Antibody Fv variants against the thioredoxin-like protein YdfQ

A loop phenylalanine lies at the centre of this site on YdfQ, a thioredoxin-like protein from Bacillales, flanked by a glutamate-rich helix and arginine-bearing loops. Every structure and outcome here is computed, and none is measured.

Target sequence: MKKVHELTTIKMTEEFLQNHALSFLFVSRPDCSVCHAVLPKLRELLDKYPQIHLGHIDASKVEEVAEKFLIFTVPIMLLMIEGKEYIREDRFVRFDQLEEKLDQIYEMYTE

Starting Fv: VH: QVQLVQSGAEVKKPGASVKVSCKAFGYNFTTLMIHWVRQAPGQGLEWVGWITPKYGKTNYAQKFQGRVTMTRDTSISTAYMELSRLRSDDTAVYYCARLKGLYGAFDIWGQGTMVTVSS VL: DIQMTQSPSSVSASVGDRVTIACRASESIGDVLNWYQQRPGKAPQLLIYAADTLESGVPSRFSGSGSGTDFTLTINSLQPEDFATYYCQQQLGEYATFGGGTKLEIK

Co-folded model of the target and the binder:
Amino acid sequence: MKKVHELTTIKMTEEFLQNHALSFLFVSRPDCSVCHAVLPKLRELLDKYPQIHLGHIDASKVEEVAEKFLIFTVPIMLLMIEGKEYIREDRFVRFDQLEEKLDQIYEMYTE
Amino acid sequence: QVQLVQSGAEVKKPGASVKVSCKAFGYNFTTLMIHWVRQAPGQGLEWVGWITPKYGKTNYAQKFQGRVTMTRDTSISTAYMELSRLRSDDTAVYYCARLKGLYGAFDIWGQGTMVTVSS
Amino acid sequence: DIQMTQSPSSVSASVGDRVTIACRASESIGDVLNWYQQRPGKAPQLLIYAADTLESGVPSRFSGSGSGTDFTLTINSLQPEDFATYYCQQQLGEYATFGGGTKLEIK
């Protein structure tokens, strides 16, 4: 299962993006049942992409994340490439479509 | 006590501009977005736009594009909304409101600022 | 933009009545729907968020339900202080929209 890096401050989040060219951010709250259902599926999918590093942000503890990434509800899933956003998914994520997007982007990045 | 306190009522002529202020108390102003919502007399709530206090990023409802400017001064925890080329149908109470965490809801509202546009 | 449609536009009821107000979204918003109470001459106050969760201090006679596109606000055992206009609202993405409002009047 894909390792989850817990990002407990906005500064840790910024450092995570700087240290990993391909970063996937999962933003949640503890009281979000959809978030709990989505995360295991996301971890399983991301196992396919060894160079993508998964970071988790608890928005109840890192309130700045909303303003920094323009987040209005949770869950939010972001693919960041060299600090720039390329994919944004919400609670209506279709994992088959997300996999297709990741395949295309990952192939381009690793060429 | 968390609160948003707005500037006082304004009377303007058509074609003028108005700038409404919204000062935050009791929380870190730079952590949560500020939204602006207006309400014409006897009418419903109409969303105008938002600003990110830390970064100054904005987004406006299409109806107000080109006429509204939202700014802030983080040193005094104050957000501003400026509406230009005023028309009589801009007569409304203008509210600022804070975004509640990541629920998409507005948990704290200012008291409102009445802007009257009359010839 | 996601359109929010409220019905009825107004309702008259007596103290003790049960009142139900409907809100429909033009496309699915999951449970990302919020309700506000606005008393005459006052700013709106958050009543319910995430479709069914009461804001702190809101009496238990208020309840919300629904998901997807169809939502309801219910007031059980209407009290005199419940005279107000009620608005639904969403902000799933970067734009917020409000319903047209439902004015609740006491008979």

Binder residues carry H: (heavy) or L: (light), and target residues have no prefix. Numbering runs sequentially along each chain, not by an antibody scheme. At the start, H:M33, H:W50, L:Q91 and L:E94 surround F72, CDR-H2 meets E67, and L:D31 pairs with R91. Each design is made from, and compared with, the best so far, called the incumbent.

1. H:T31N/L:D31E leaves the prediction about level, and the incumbent stays. In CDR-H1, asparagine only grazes E63, E64 and E67, as threonine does. In CDR-L1, the longer acid keeps the salt bridge to R91, which appears to accept either length.

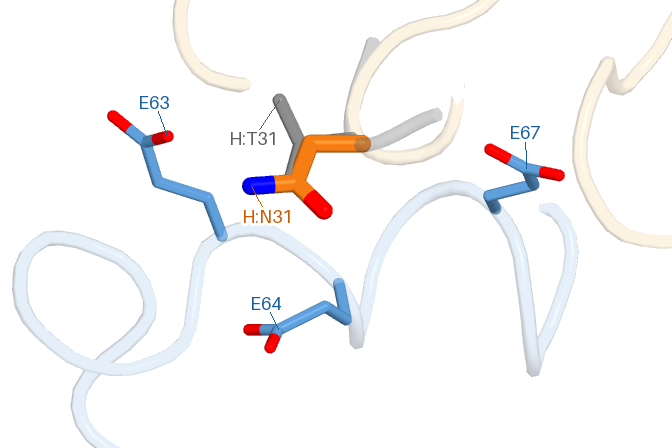
H:T31N beside E63, E64 and E67, with the old side chain gray, the new one orange and target residues blue. The close-ups each come from a single predicted structure, whose polar contacts are dashed; only those that persist from model to model count as bonds in the text.

2. L:E94D makes no clear difference in silico and is not kept. Both acids rest against F72 from CDR-L3, so the extra methylene of glutamate seems to add little.

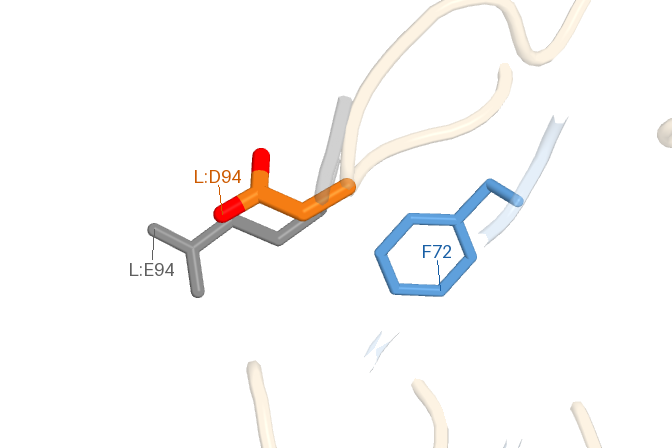
L:E94D beside F72.

3. L:G30Y is strongly disfavored by the calculation. This CDR-L1 glycine makes only glancing contact with F92, and with tyrosine the complex cannot be modelled reliably. There may be no room for a ring, or the loop may need a backbone shape that glycine adopts easily.

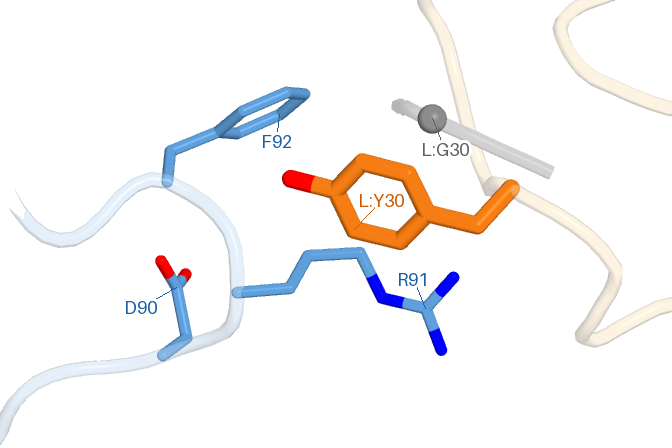
L:G30Y with D90, R91 and F92.

4. H:M33G brings a large predicted loss. The CDR-H1 methionine lies against L70 and F72, whereas the glycine variant finds no dependable binding mode. Removing the side chain probably leaves a gap over these hydrophobic residues.

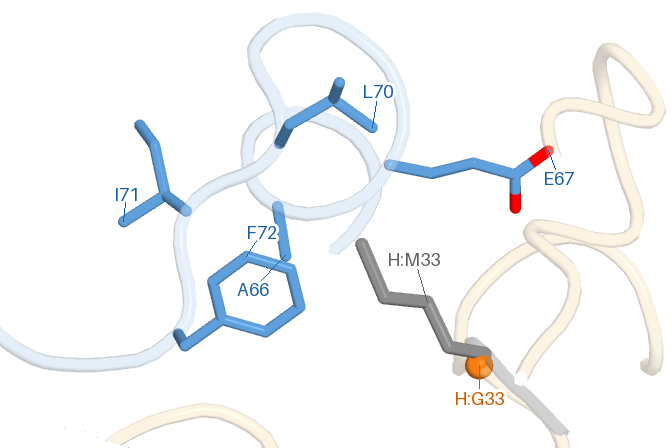
H:M33G laid onto the incumbent's pose, with A66, E67, L70, I71 and F72.

5. H:L102G outperforms the incumbent in silico and replaces it. The CDR-H3 leucine touches A59, A66, I71, F72, T73 and V74; glycine trades this packing for a backbone-to-backbone hydrogen bond with V74. H:Y103 gains a similar bond with F72 and loses its hydrogen bond to R29. The leucine's bulk may keep the two backbones from pairing.

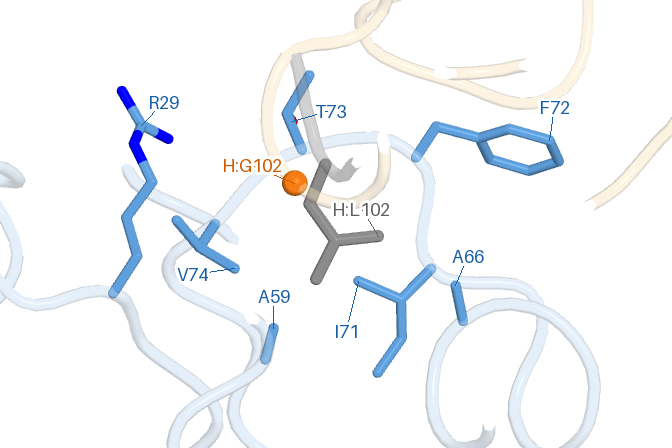
H:L102G with R29, A59, A66 and I71 through V74.

6. With H:L32H, the Fv is expected to be a stronger binder, and the replacement is kept. Leucine in CDR-H1 only brushes E63 and E67, while histidine hydrogen-bonds to E63. H:M33 adds contact with E67 as the H:Y55 backbone loses its bond there. A hydrogen-bond donor plausibly suits this acidic helix better than a hydrocarbon.

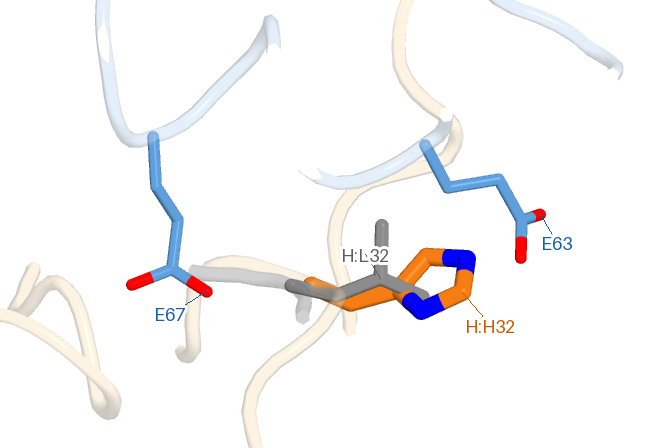
H:L32H beside E63 and E67.

7. H:P53F underperforms in silico and is dropped. Proline in CDR-H2 scarcely reaches E67. With phenylalanine, the backbones of both this residue and H:Y55 bond to E67, but H:M33 loses its contact with it. The new bonds may not repay the loss of proline's hold on the loop shape.

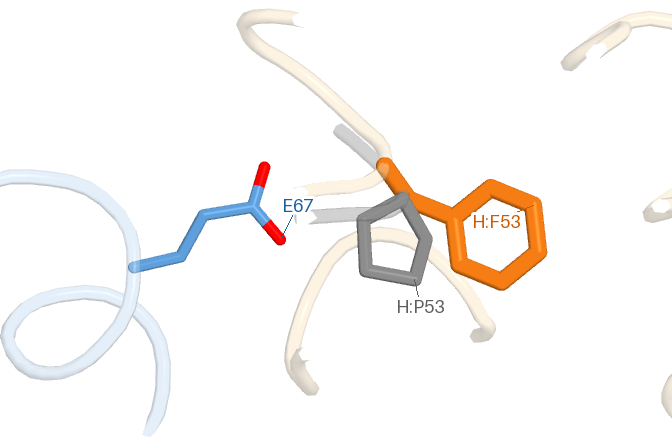
H:P53F beside E67.

8. H:G101E is less likely to bind, by the model. The CDR-H3 backbone still bonds to R29, the glutamate adds packing against A66, and the H:H32 backbone gains a bond to E67. These added contacts do not explain the loss, though placing an acid near the helix glutamates could be costly.

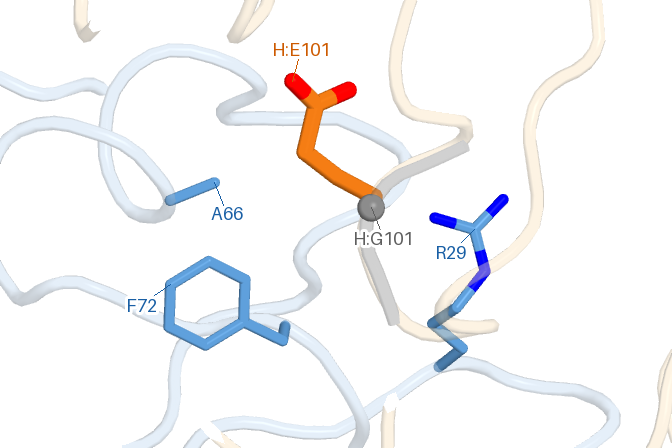
H:G101E with R29, A66 and F72.

9. For H:W50K the predicted loss is large. The CDR-H2 tryptophan covers L70 and F72, and the lysine variant cannot be placed on the target with confidence. A flexible, charged chain is presumably a poor substitute for a broad ring on this nonpolar patch.

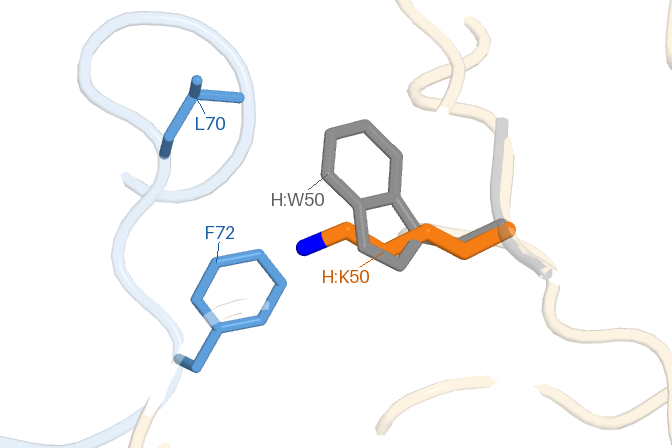
H:W50K laid onto the incumbent's pose, with L70 and F72.

10. H:Y103L/L:E94P is favored by the calculation and becomes the incumbent. Leucine in CDR-H3 preserves tyrosine's packing against R29 and its backbone bond with F72. Proline in CDR-L3 meets F72 as glutamate does. Proline may stiffen the loop and give the ring a less polar neighbour, but the contacts are unchanged and neither replacement can be credited alone.

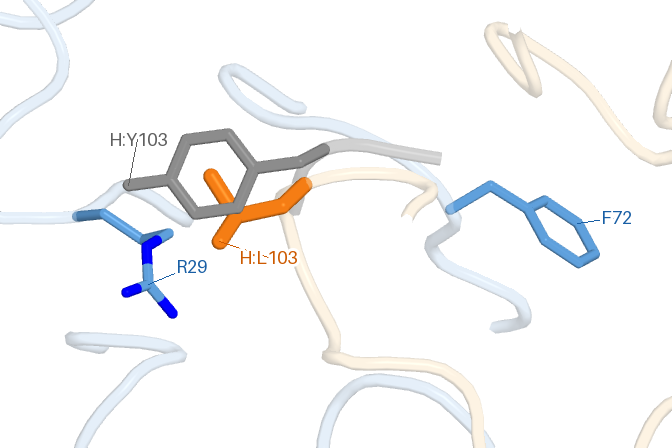
H:Y103L beside R29 and F72.

11. H:G102L, which restores the starting residue, is expected to be a much weaker binder. Glycine pairs its backbone with V74, while leucine now yields no trustworthy complex. This agrees with design 5 and suggests that bulk here obstructs the approach of CDR-H3.

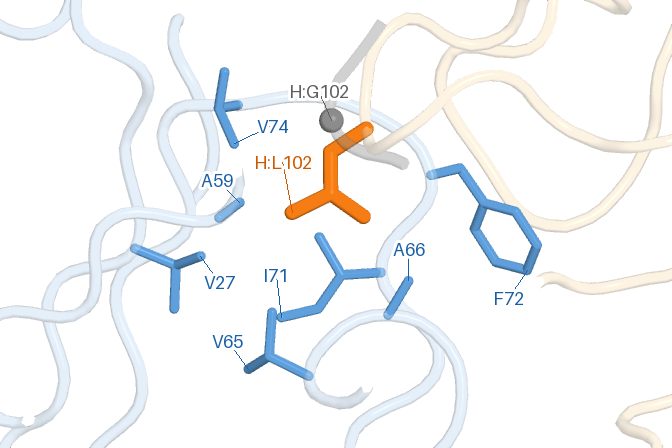
H:G102L with V27, A59, V65, A66, I71, F72 and V74.

12. H:M33K underperforms by a wide margin in silico. Methionine contacts E67, L70 and F72; with lysine, no reliable arrangement emerges. Although E67 offers an opposite charge, burying an amine against L70 and F72 probably costs too much.

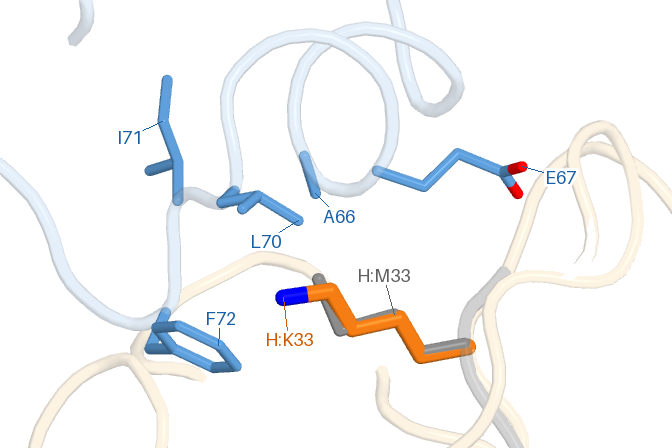
H:M33K laid onto the incumbent's pose, with A66, E67, L70, I71 and F72.

13. The calculation is indifferent to H:K100E, so lysine stays. In CDR-H3, it hardly touches R29, whereas glutamate forms a salt bridge there but also sits near the like-charged E63. Hydrogen bonds from H:H32 to E63, H:G101 to R29 and H:L103 to F72 disappear. The gain and the costs seem to cancel.

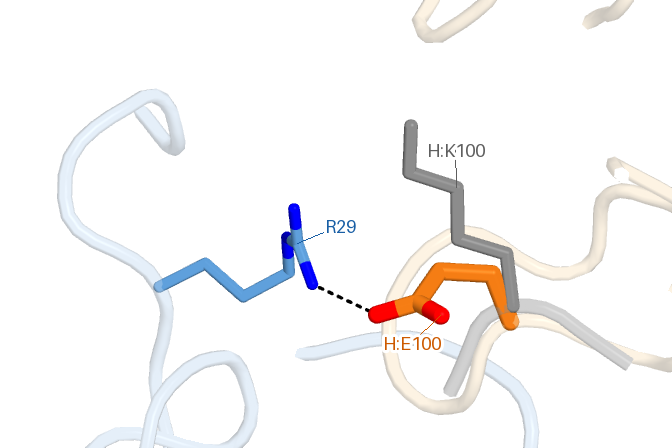
H:K100E beside R29.

14. H:M33F/H:G101S gives a predicted gain, and both are carried forward. Phenylalanine keeps methionine's contacts with E67, L70 and F72 and adds A66. Serine retains the backbone bond to R29, packs against E63 and hydrogen-bonds to its backbone. L:V32 also gains contact with R91. A larger hydrophobe and a small neutral donor both look well suited, but their contributions are not separated.

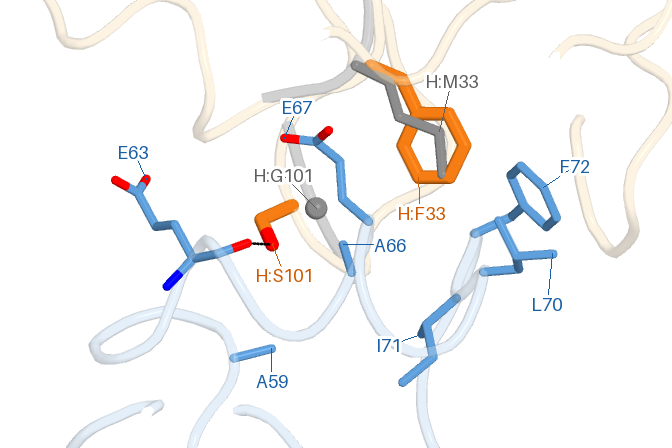
H:M33F/H:G101S with A59, E63, A66, E67, L70, I71 and F72.

15. H:K100N is more likely to bind, by the model, and takes over as incumbent. Neither residue holds a lasting target contact, so the effect is probably indirect, through the shape of CDR-H3. H:S101 now packs against I71 and bonds to its backbone, and H:T31 settles against E63. The bonds from H:H32 to E63 and H:S101 to R29 are lost, as is the contact of H:W50 with L70.

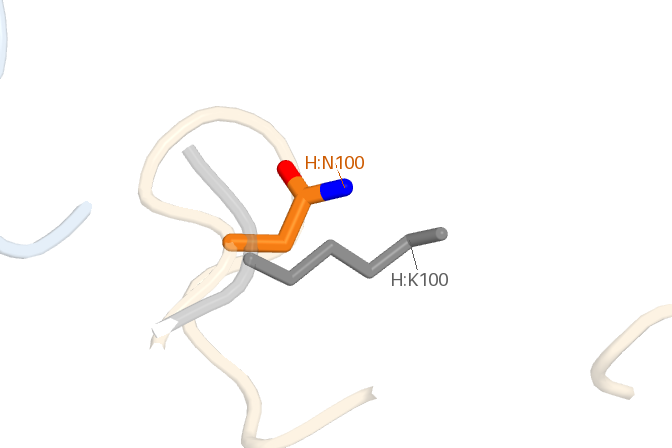
H:K100N, with no target residue close enough to be drawn.

16. H:T31N/L:V32N is disfavored by the calculation and set aside. H:N31 keeps threonine's contact with E63 but lacks its E64 packing and backbone bond to E67. In CDR-L1, L:N32 exchanges valine's packing against T73 and R91 for a hydrogen bond to T73. H:H32 loses its backbone bond to E67 and H:F33 its packing there, while L:S28 reaches F92. H:T31N is part of the neutral design 1, but the position is less engaged there, so either replacement could be responsible.

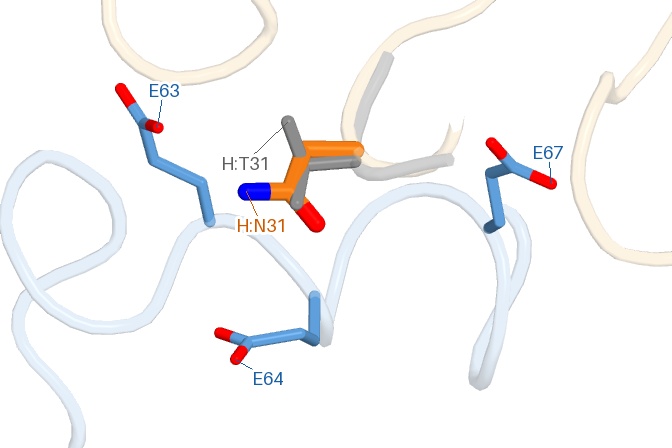
H:T31N beside E63, E64 and E67.

Design 15 is the best overall and is predicted to be a much stronger binder than the start. It carries H:L32H/H:M33F/H:K100N/H:G101S/H:L102G/H:Y103L/L:E94P.

Final Fv: VH: QVQLVQSGAEVKKPGASVKVSCKAFGYNFTTHFIHWVRQAPGQGLEWVGWITPKYGKTNYAQKFQGRVTMTRDTSISTAYMELSRLRSDDTAVYYCARLNSGLGAFDIWGQGTMVTVSS VL: DIQMTQSPSSVSASVGDRVTIACRASESIGDVLNWYQQRPGKAPQLLIYAADTLESGVPSRFSGSGSGTDFTLTINSLQPEDFATYYCQQQLGPYATFGGGTKLEIK

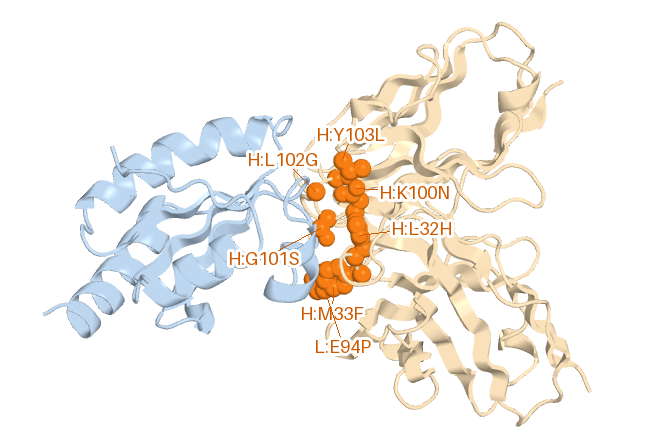
The whole final complex, with the target pale blue, the binder pale orange and side chains that differ from the start as orange spheres.

Against this target, the predictions favor a hydrophobic enclosure for F72, built from H:F33, H:W50, H:L99 and L:P94, with large nonpolar side chains at H:33 and H:50. They favor small, uncharged residues where CDR-H3 approaches the target: serine at H:101, bonded to the I71 backbone, and glycine at H:102, whose backbone bonds to R29 in the final model. Asparagine is preferred beside them at H:100. Along the acidic helix, polar H:T31 and H:H32 lie against E63, and their backbones join that of H:K54 in bonding to E67. On the light-chain side, an acid at L:31 pairs with R91, while nonpolar L:V32 and L:L92 cover T73, R91 and F92.

The predictions argue against lysine at H:33 or H:50, glycine at H:33, leucine at H:102, glutamate at H:101, and an aromatic ring in place of L:G30 or H:P53. Added contacts alone are a poor guide here, probably because they count for little when they crowd a loop or bring like charges together.